Engineer: The target is the MSP domain of Arabidopsis thaliana vesicle-associated protein 1-1: LLTVEPLDLQFPFELKKQISCSLYLTNKTDNNVAFKVKTTNPKKYCVRPNTGVVLPRSTCEVLVTMQAQKEAPSDMQCKDKFLLQGVIASPGVTAKEVTPEMFSKEAGHRVEETKLRVTYV

The starting antibody Fv, numbered sequentially along each chain, is: VH: QVQLVQSGAEVKKPGSSVKVSCKASGYTFSILTASWVRQAPGQGLEYLGIIIPVVGFINYNEKFKGRVTITADKSTSTAYMELSSLRSEDTAVYYCARLLGDDDDDEYGRSVWGQGTMVTVSS VL: DVVMTQSPLSLPVTLGQPASISCRSSQSLLDNDIDTYLYWFQQRPGQSPRRLIYEVSNRDSGVPDRFSGSGSGTDFTLKISRVEAEDVGVYYCMQGLQYPLTFGQGTKLEIK

Structure prediction before any mutation:
């Protein structure tokens, strides 16, 4: 449903500094596609927008901001993961109408998932 | 704050149908996604189904499939649950609810329950 | 269907003492190594249920911090650090991973 770039979120890691990385979501379909961005560490990241609707044949930018970190991992490896969920939405659906229930995999509608890696650079 | 307000109590005969309404209000927006849950007197909670109008999705618990119809009207911000071919064991309080939301500052993510609608099925 | 099993089903507690409720699911509630779809609800006598905890350990707004959730996979716990009179009611766990959504049997908490 959505093409996601990049699949590897690279943060130029610096202590005590917020660092941002952009995701680009491209809807290659003729339908509205609703999306949700999830992470294993929601307190560490601010994702804007974390839910939304991508219009047909359009691209949406999602800004991922890592909050200032007081310490670095000793091995400089990030264990955090991100997941992008996408589902076809009815015409005229707005971002405000996107609800968590839409993304249940067992709800009988198609939810496509893309896993994203995080790398400190 | 989002509120879910349900229609009033009903007394029904076996074999008839009941239709319970659930009107969403709060903030400046209406939310049509609704789950339906029932509770027989002195018993636990039982899931009936869900409607998610924004993706054109309806799901029914197989136990009730064929007797349960769930609909929504966006213009009135109201969801409906109709249970047909009523039996005495359908006597319960019926709730509409939003169950799975995150409780961030997002007004659309909150879990909320209606006040419940008592449906009594008796001969 | 995912089966949710609570214990105990009846929990008499002395005011001011801790309480603990266990919930087990018939399969893992972890999705994509990210979210675990386990929820806790409280129903006070004569009231609608309200949610206390979403996704294992996150308290809803307005829920006192004496309530905490923990667990992973198939085993989950709701704890009340110091039971108050207002905590009387029935507590339900629920899984949100698969439809139909399913609840535990409920745990009735009473002050003894």
């Amino acid at each position: 449903l959505l093409t996601v770039e990049p699949l590897d979120l690279q943060f130029p890691f610096e202590l005590k500094k917020q660092i941002s990385c952009s995701l680009y979501l491209t809807n290659k379909t003729d339908n509205n596609v609703a999306f949700k961005v999830k992470t294993t560490n929601p307190k560490k990241y601010c994702v804007r927008p974390n839910t939304g609707v991508v219009l047909p044949r359009s691209t949406c930018e999602v800004l991922v901001t890592m909050q200032a970190q007081k310490e670095a991992p000793s091995d400089m490896q990030c264990k955090d993961k991100f997941l992008l969920q996408g589902v076809i939405a009815s015409p005229g659906v707005t971002a405000k109408e996107v609800t968590p229930e839409m993304f249940s995999k067992e709800a009988g509608h198609r939810v496509e998932e893309t896993k994203l890696r995080v790398t400190y650079v | 704050q989002v509120q879910l307000v349900q229609s009033g109590a009903e007394v029904k005969k076996p074999g008839s149908s009941v239709k319970v309404s659930c009107k969403a209000s709060g903030y400046t927006f209406s939310i049509l996604t609704a789950s339906w849950v029932r509770q027989a007197p002195g018993q636990g909670l039982e899931y009936l189904g869900i409607i998610i109008p924004v993706v054109g999705f309806i799901n029914y618990n197989e136990k009730f499939k064929g007797r349960v119809t769930i609909t929504a009207d966006k213009s009135t911000s109201t969801a409906y649950m109709e249970l047909s071919s009523l039996r005495s064991e359908d006597t319960a309080v019926y709730y509409c609810a939003r169950l799975l939301g995150d409780d961030d500052d997002d007004e659309y993510g909150r879990s909320v329950w209606g006040q419940g609608t008592m449906v009594t099925v008796s001969s | 269907d995912v089966v949710m099993t609570q214990s105990p089903l009846s929990l008499p507690v002395t005011l001011g003492q801790p309480a603990s409720i266990s919930c087990r699911s018939s399969q893992s509630l972890l999705d994509n190594d990210i979210d675990t779809y386990l929820y806790w609800f409280q129903q006070r006598p004569g009231q609608s249920p309200r949610r206390l905890i979403y996704e294992v350990s996150n308290r809803d707004s307005g829920v006192p911090d004496r309530f905490s959730g923990s667990g992973s996979g198939t085993d989950f716990t709701l704890k009340i650090s110091r039971v108050e009179a207002e905590d009387v009611g029935v507590y339900y766990c629920m899984q949100g991973l698969q439809y139909p959504l399913t609840f535990g049997q409920g745990t009735k908490l009473e002050i003894k």

Analyst: All structures and binding effects here are computed predictions, not experimental measurements.

Engineer: How does binding shift, if at all, with F to S at heavy position 57 and I to V at light position 34?

Analyst: It isn't predicted to shift. Heavy S57 trades packing on target A107 for hydrogen bonds to its backbone and to H109. Light V34 keeps target T40 and L83 and adds T39. The starting design remains our template, the best so far.

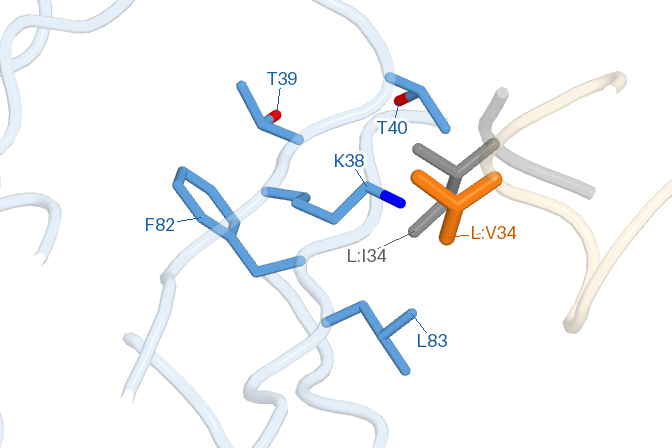
Light I to V at position 34 near target T39, T40 and L83, with the old side chain gray, the new orange and the target blue. Throughout, dashed lines are the polar contacts of just the one model drawn; only those that persist from model to model count as bonds in the text.

Engineer: Does D to Q at light position 31 strengthen, weaken or preserve binding?

Analyst: Preserves it, by this estimate. Losing the charge removes both a salt bridge to target K105 and a like charge beside E113, effects that may cancel. The template stays.

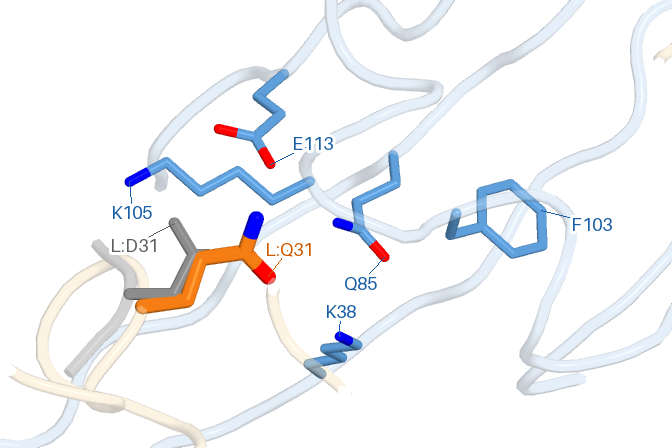
Light D to Q at position 31, near target K105 and E113.

Engineer: Do light D to E at position 31, Y to L at 37 and L to V at 97 leave affinity intact?

Analyst: Yes, predicted affinity is intact, though the pose moves. Light E31 pairs with target K38 instead of K105, perhaps offsetting light Y37's lost hydrogen bond to K38. Light 97 only grazes the target either way. Nothing carries forward.

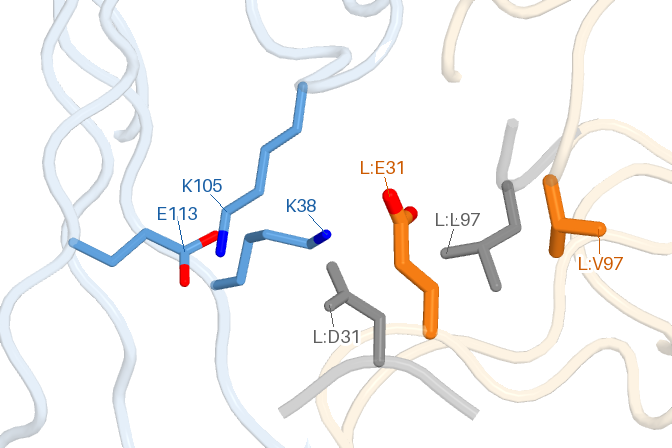
Light D to E at position 31 and L to V at 97, with target K38, K105 and E113.

Engineer: Do Y to D at heavy position 108 and Y to T at light position 99 cost us anything?

Analyst: No, they gain predicted binding, and both enter the template. The heavy tyrosine's packing on target K96 fades, as does the light one's on S104 and E106, so the contacts don't explain the gain.

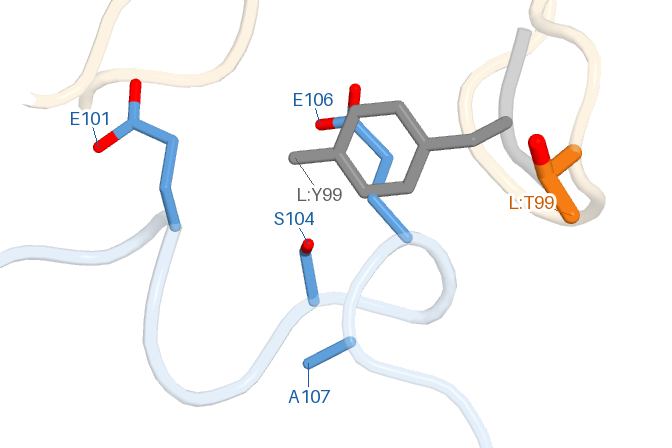
Light Y to T at position 99, near target S104 and E106.

Engineer: Do F to S at heavy position 29 and L to R at light position 101 improve affinity?

Analyst: No, modelled affinity is steady, so the template stands. Light R101 forms salt bridges with target E101 and E106, but heavy R98 loses its own to E101, possibly an even trade. Heavy F29 has little contact to lose.

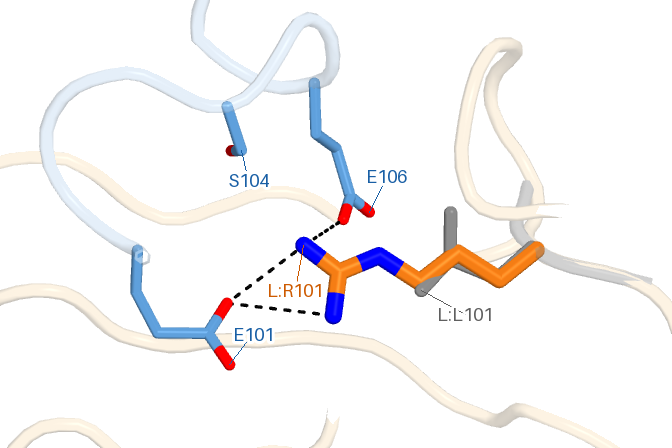
Light L to R at position 101, near target E101 and E106.

Engineer: Does D to T at light position 35 make the binder less effective?

Analyst: No, it is predicted to be about equally effective. A hydrogen bond replaces the salt bridge to target K38, and new heavy-chain bonds to target E97 and T99 may compensate. The template keeps aspartate.

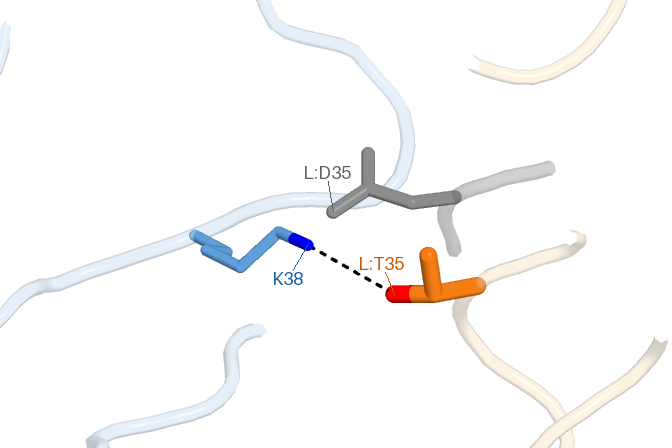
Light D to T at position 35, beside target K38.

Engineer: How does binding shift with F to I at heavy position 57?

Analyst: Upward, in the prediction, making this the template. Isoleucine still rests against target A107 and R110 but releases E106, whose backbone now hydrogen-bonds to heavy N59. The smaller side chain may make room for that bond.

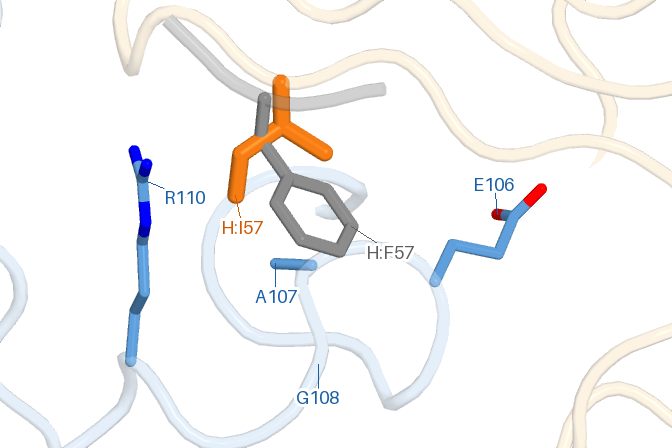
Heavy F to I at position 57, near target E106, A107 and R110.

Engineer: What is your estimate for P to N at heavy position 53, with light D to E at 31 and I to H at 34?

Analyst: Binding weakens greatly, by this estimate, so none is kept. Light E31 gains a salt bridge to target K105, and light H34 adds K38 and T39. However, heavy 53 and V54 lose backbone hydrogen bonds to target S90, and heavy V55 leaves target V87. Proline may hold that loop in shape, though this round doesn't isolate it.

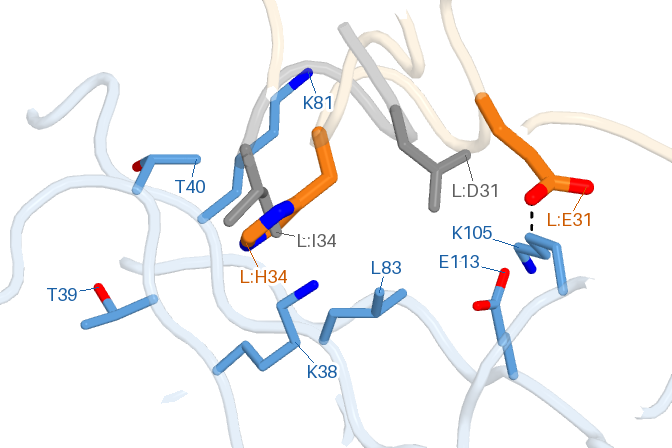
Light I to H at position 34 and D to E at 31, near target K38, T40, L83 and K105.

Engineer: Do heavy I to F at position 57, D to N at 106 and R to F at 110 leave affinity intact?

Analyst: No, predicted affinity drops, and the template stays. Heavy F57 again touches target E106, and heavy N59 loses its bond to that backbone, consistent with crowding. Heavy 106 and 110 have no stable contacts before or after, but could matter indirectly.

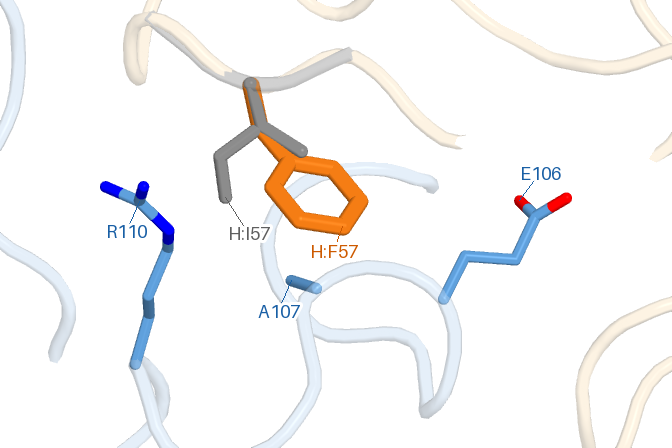
Heavy I to F at position 57, near target E106, A107 and R110.

Engineer: Is there a cost to heavy I to K at position 57 and N to L at 59, with light D to E at 35?

Analyst: Yes, a large loss of predicted binding, so none carries forward. The original residues contact target A107, R110, E106 and K38, but the variant can't be placed reliably on the target, leaving the cause unclear.

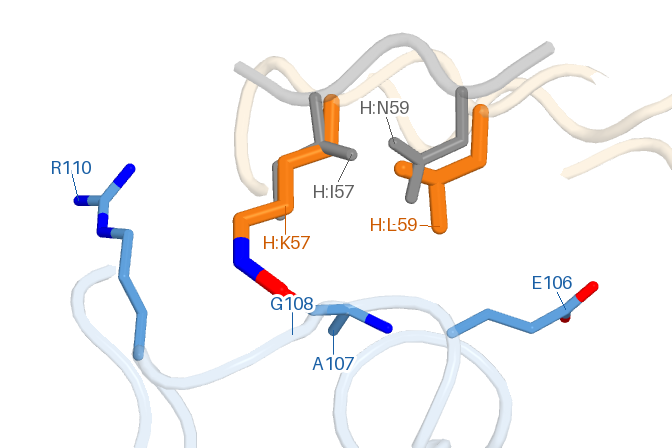
Heavy I to K at position 57 and N to L at 59, with target E106, A107 and R110.

Engineer: Does F to S at heavy position 29 improve affinity on its own?

Analyst: No, computed affinity is steady. Phenylalanine has no lasting contact here and serine merely brushes target E97, so little seems at stake. The template is unchanged.

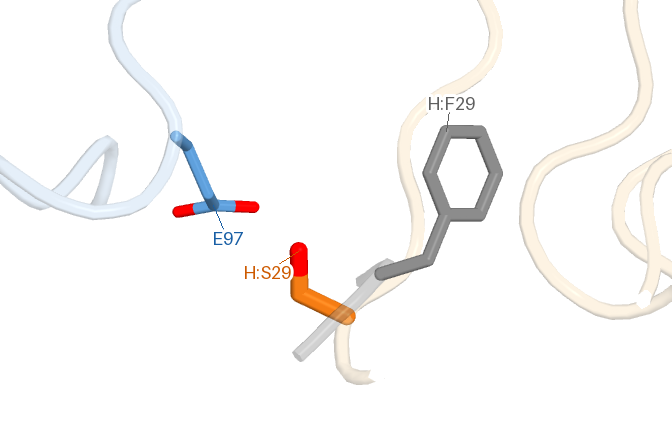
Heavy F to S at position 29, near target E97.

Engineer: Do light D to T at position 35, L to V at 97 and T to Y at 99 make the binder less effective?

Analyst: Yes, less effective in the prediction, so we keep the template. Light 35 loses its salt bridge to target K38, light 97 stays marginal, and light Y99 settles against target E106. Heavy-chain contacts with target V87, S90 and V93 also go. Since light T35 alone is tolerated earlier, the tyrosine or the combination may be responsible.

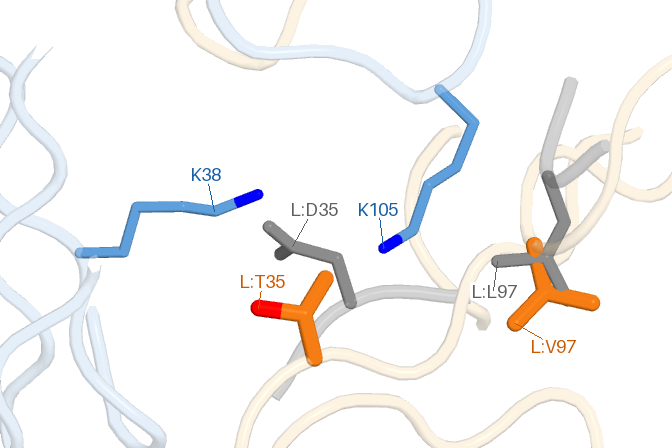
Light D to T at position 35 and L to V at 97, with target K38 and K105.

Engineer: How does binding shift with V to I at heavy position 55, plus light L to V at 97 and L to R at 101?

Analyst: It is predicted to shift upward, and all three join the template. Heavy I55 keeps target V87 and M102, reaches A107 and gains a backbone hydrogen bond to R110. Light R101 adds a salt bridge to target E106, while light 97 still only skims K105. Fuller packing and charge pairing could both contribute.

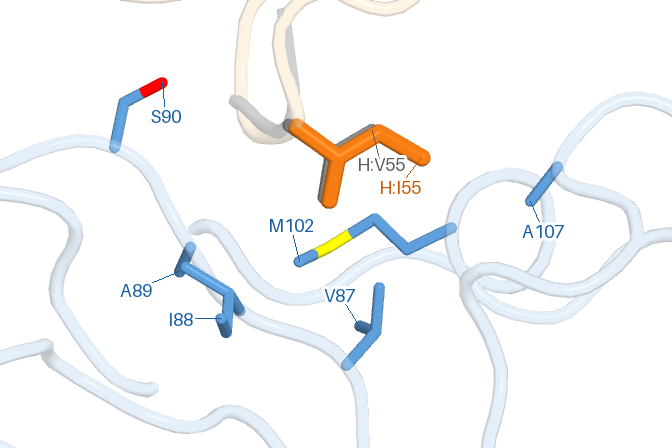
Heavy V to I at position 55, near target V87, M102 and A107.

Engineer: Does N to K at heavy position 59 strengthen, weaken or preserve binding?

Analyst: Weakens it, by this estimate, so asparagine stays. Both side chains lie against target E106, but lysine forms no salt bridge, so its charge may go uncompensated. Some light-chain packing on target K38 and L83 also disappears.

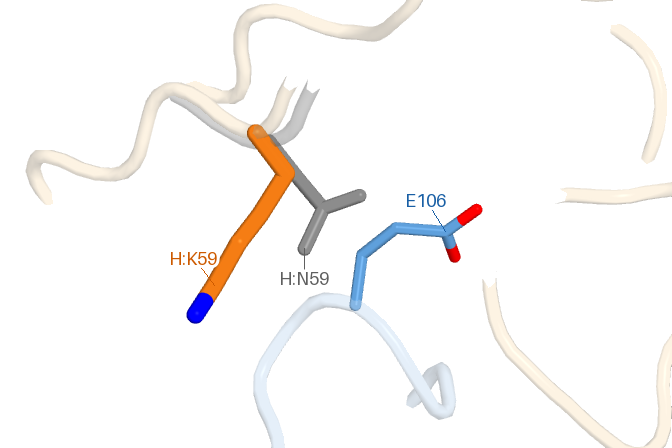
Heavy N to K at position 59, beside target E106.

Engineer: Does I to V at heavy position 55 leave affinity intact?

Analyst: No, expected affinity drops. Valine keeps target V87, M102 and the bond to R110, but misses A107. This lone replacement suggests that isoleucine's extra carbon fills useful space, and the template retains it.

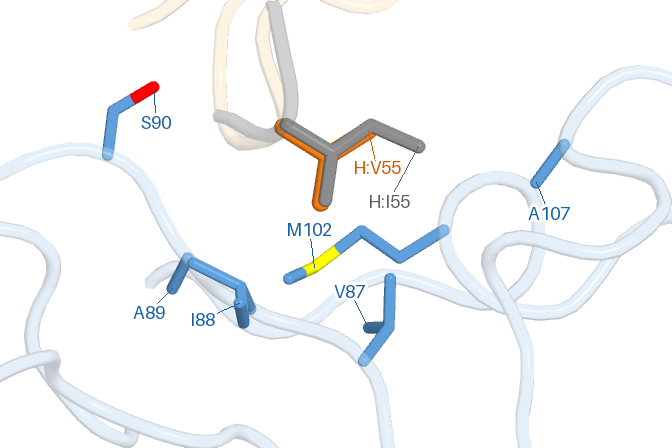
Heavy I to V at position 55, near target V87, M102 and A107.

Engineer: Does I to K at heavy position 57 cost us anything by itself?

Analyst: No, it gains slightly in predicted binding and becomes the template. Lysine gives up target E106 and stays against target R110 despite their like charges. The contacts offer no clear reason for the gain.

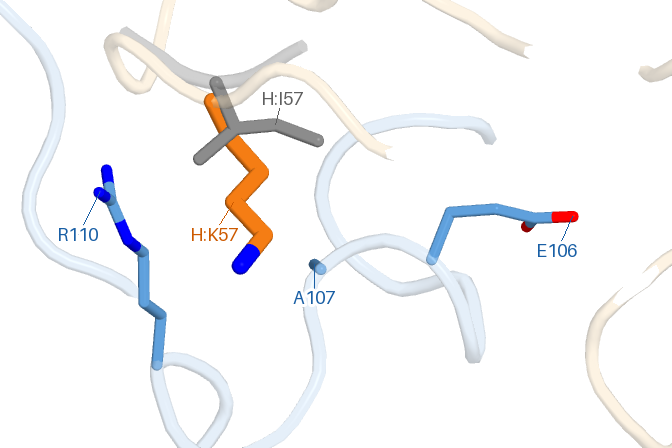
Heavy I to K at position 57, near target E106, A107 and R110.

Engineer: Which design is best overall?

Analyst: That last template, predicted to bind far better than the start, with a confidently modelled interface. It carries heavy I55, K57 and D108, and light V97, T99 and R101: VH: QVQLVQSGAEVKKPGSSVKVSCKASGYTFSILTASWVRQAPGQGLEYLGIIIPVIGKINYNEKFKGRVTITADKSTSTAYMELSSLRSEDTAVYYCARLLGDDDDDEDGRSVWGQGTMVTVSS VL: DVVMTQSPLSLPVTLGQPASISCRSSQSLLDNDIDTYLYWFQQRPGQSPRRLIYEVSNRDSGVPDRFSGSGSGTDFTLKISRVEAEDVGVYYCMQGVQTPRTFGQGTKLEIK

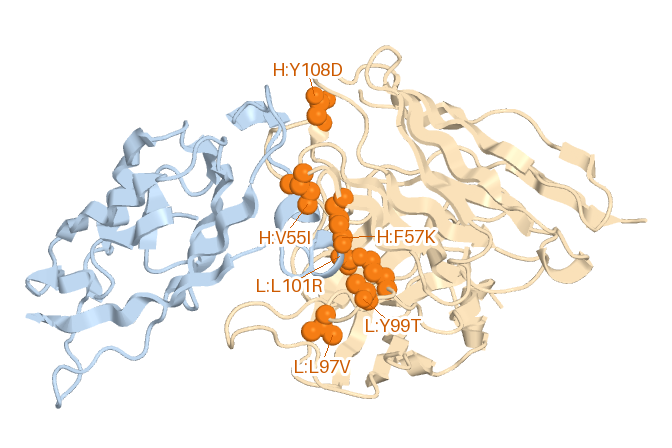
The final complex, with the target pale blue, the binder pale orange and side chains changed from the start as orange spheres.

Engineer: What does this target want from a binder?

Analyst: The predictions favor hydrophobic side chains at heavy 52, 54 and 55 over target V87, V93, M102 and A107, with isoleucine beating valine at 55. The backbone of heavy P53 and V54 holds target S90. Heavy 57 does better with isoleucine or lysine than phenylalanine, and heavy 59 with asparagine than lysine.

Around that patch, the favored design matches charges. Heavy R98 and light R101 meet target E101 and E106, while heavy D102 and light D31, D33 and D35 meet target K36, K105, K81 and K38. Light 31 and 35 each tolerate a neutral polar replacement, so not every salt bridge looks essential.

The predictions favor dropping the tyrosines at heavy 108 and light 99 together. They argue against shortening heavy 55, putting lysine at heavy 59, or combining replacements that loosen the heavy loop from target V87 and S90, even when new contacts appear elsewhere.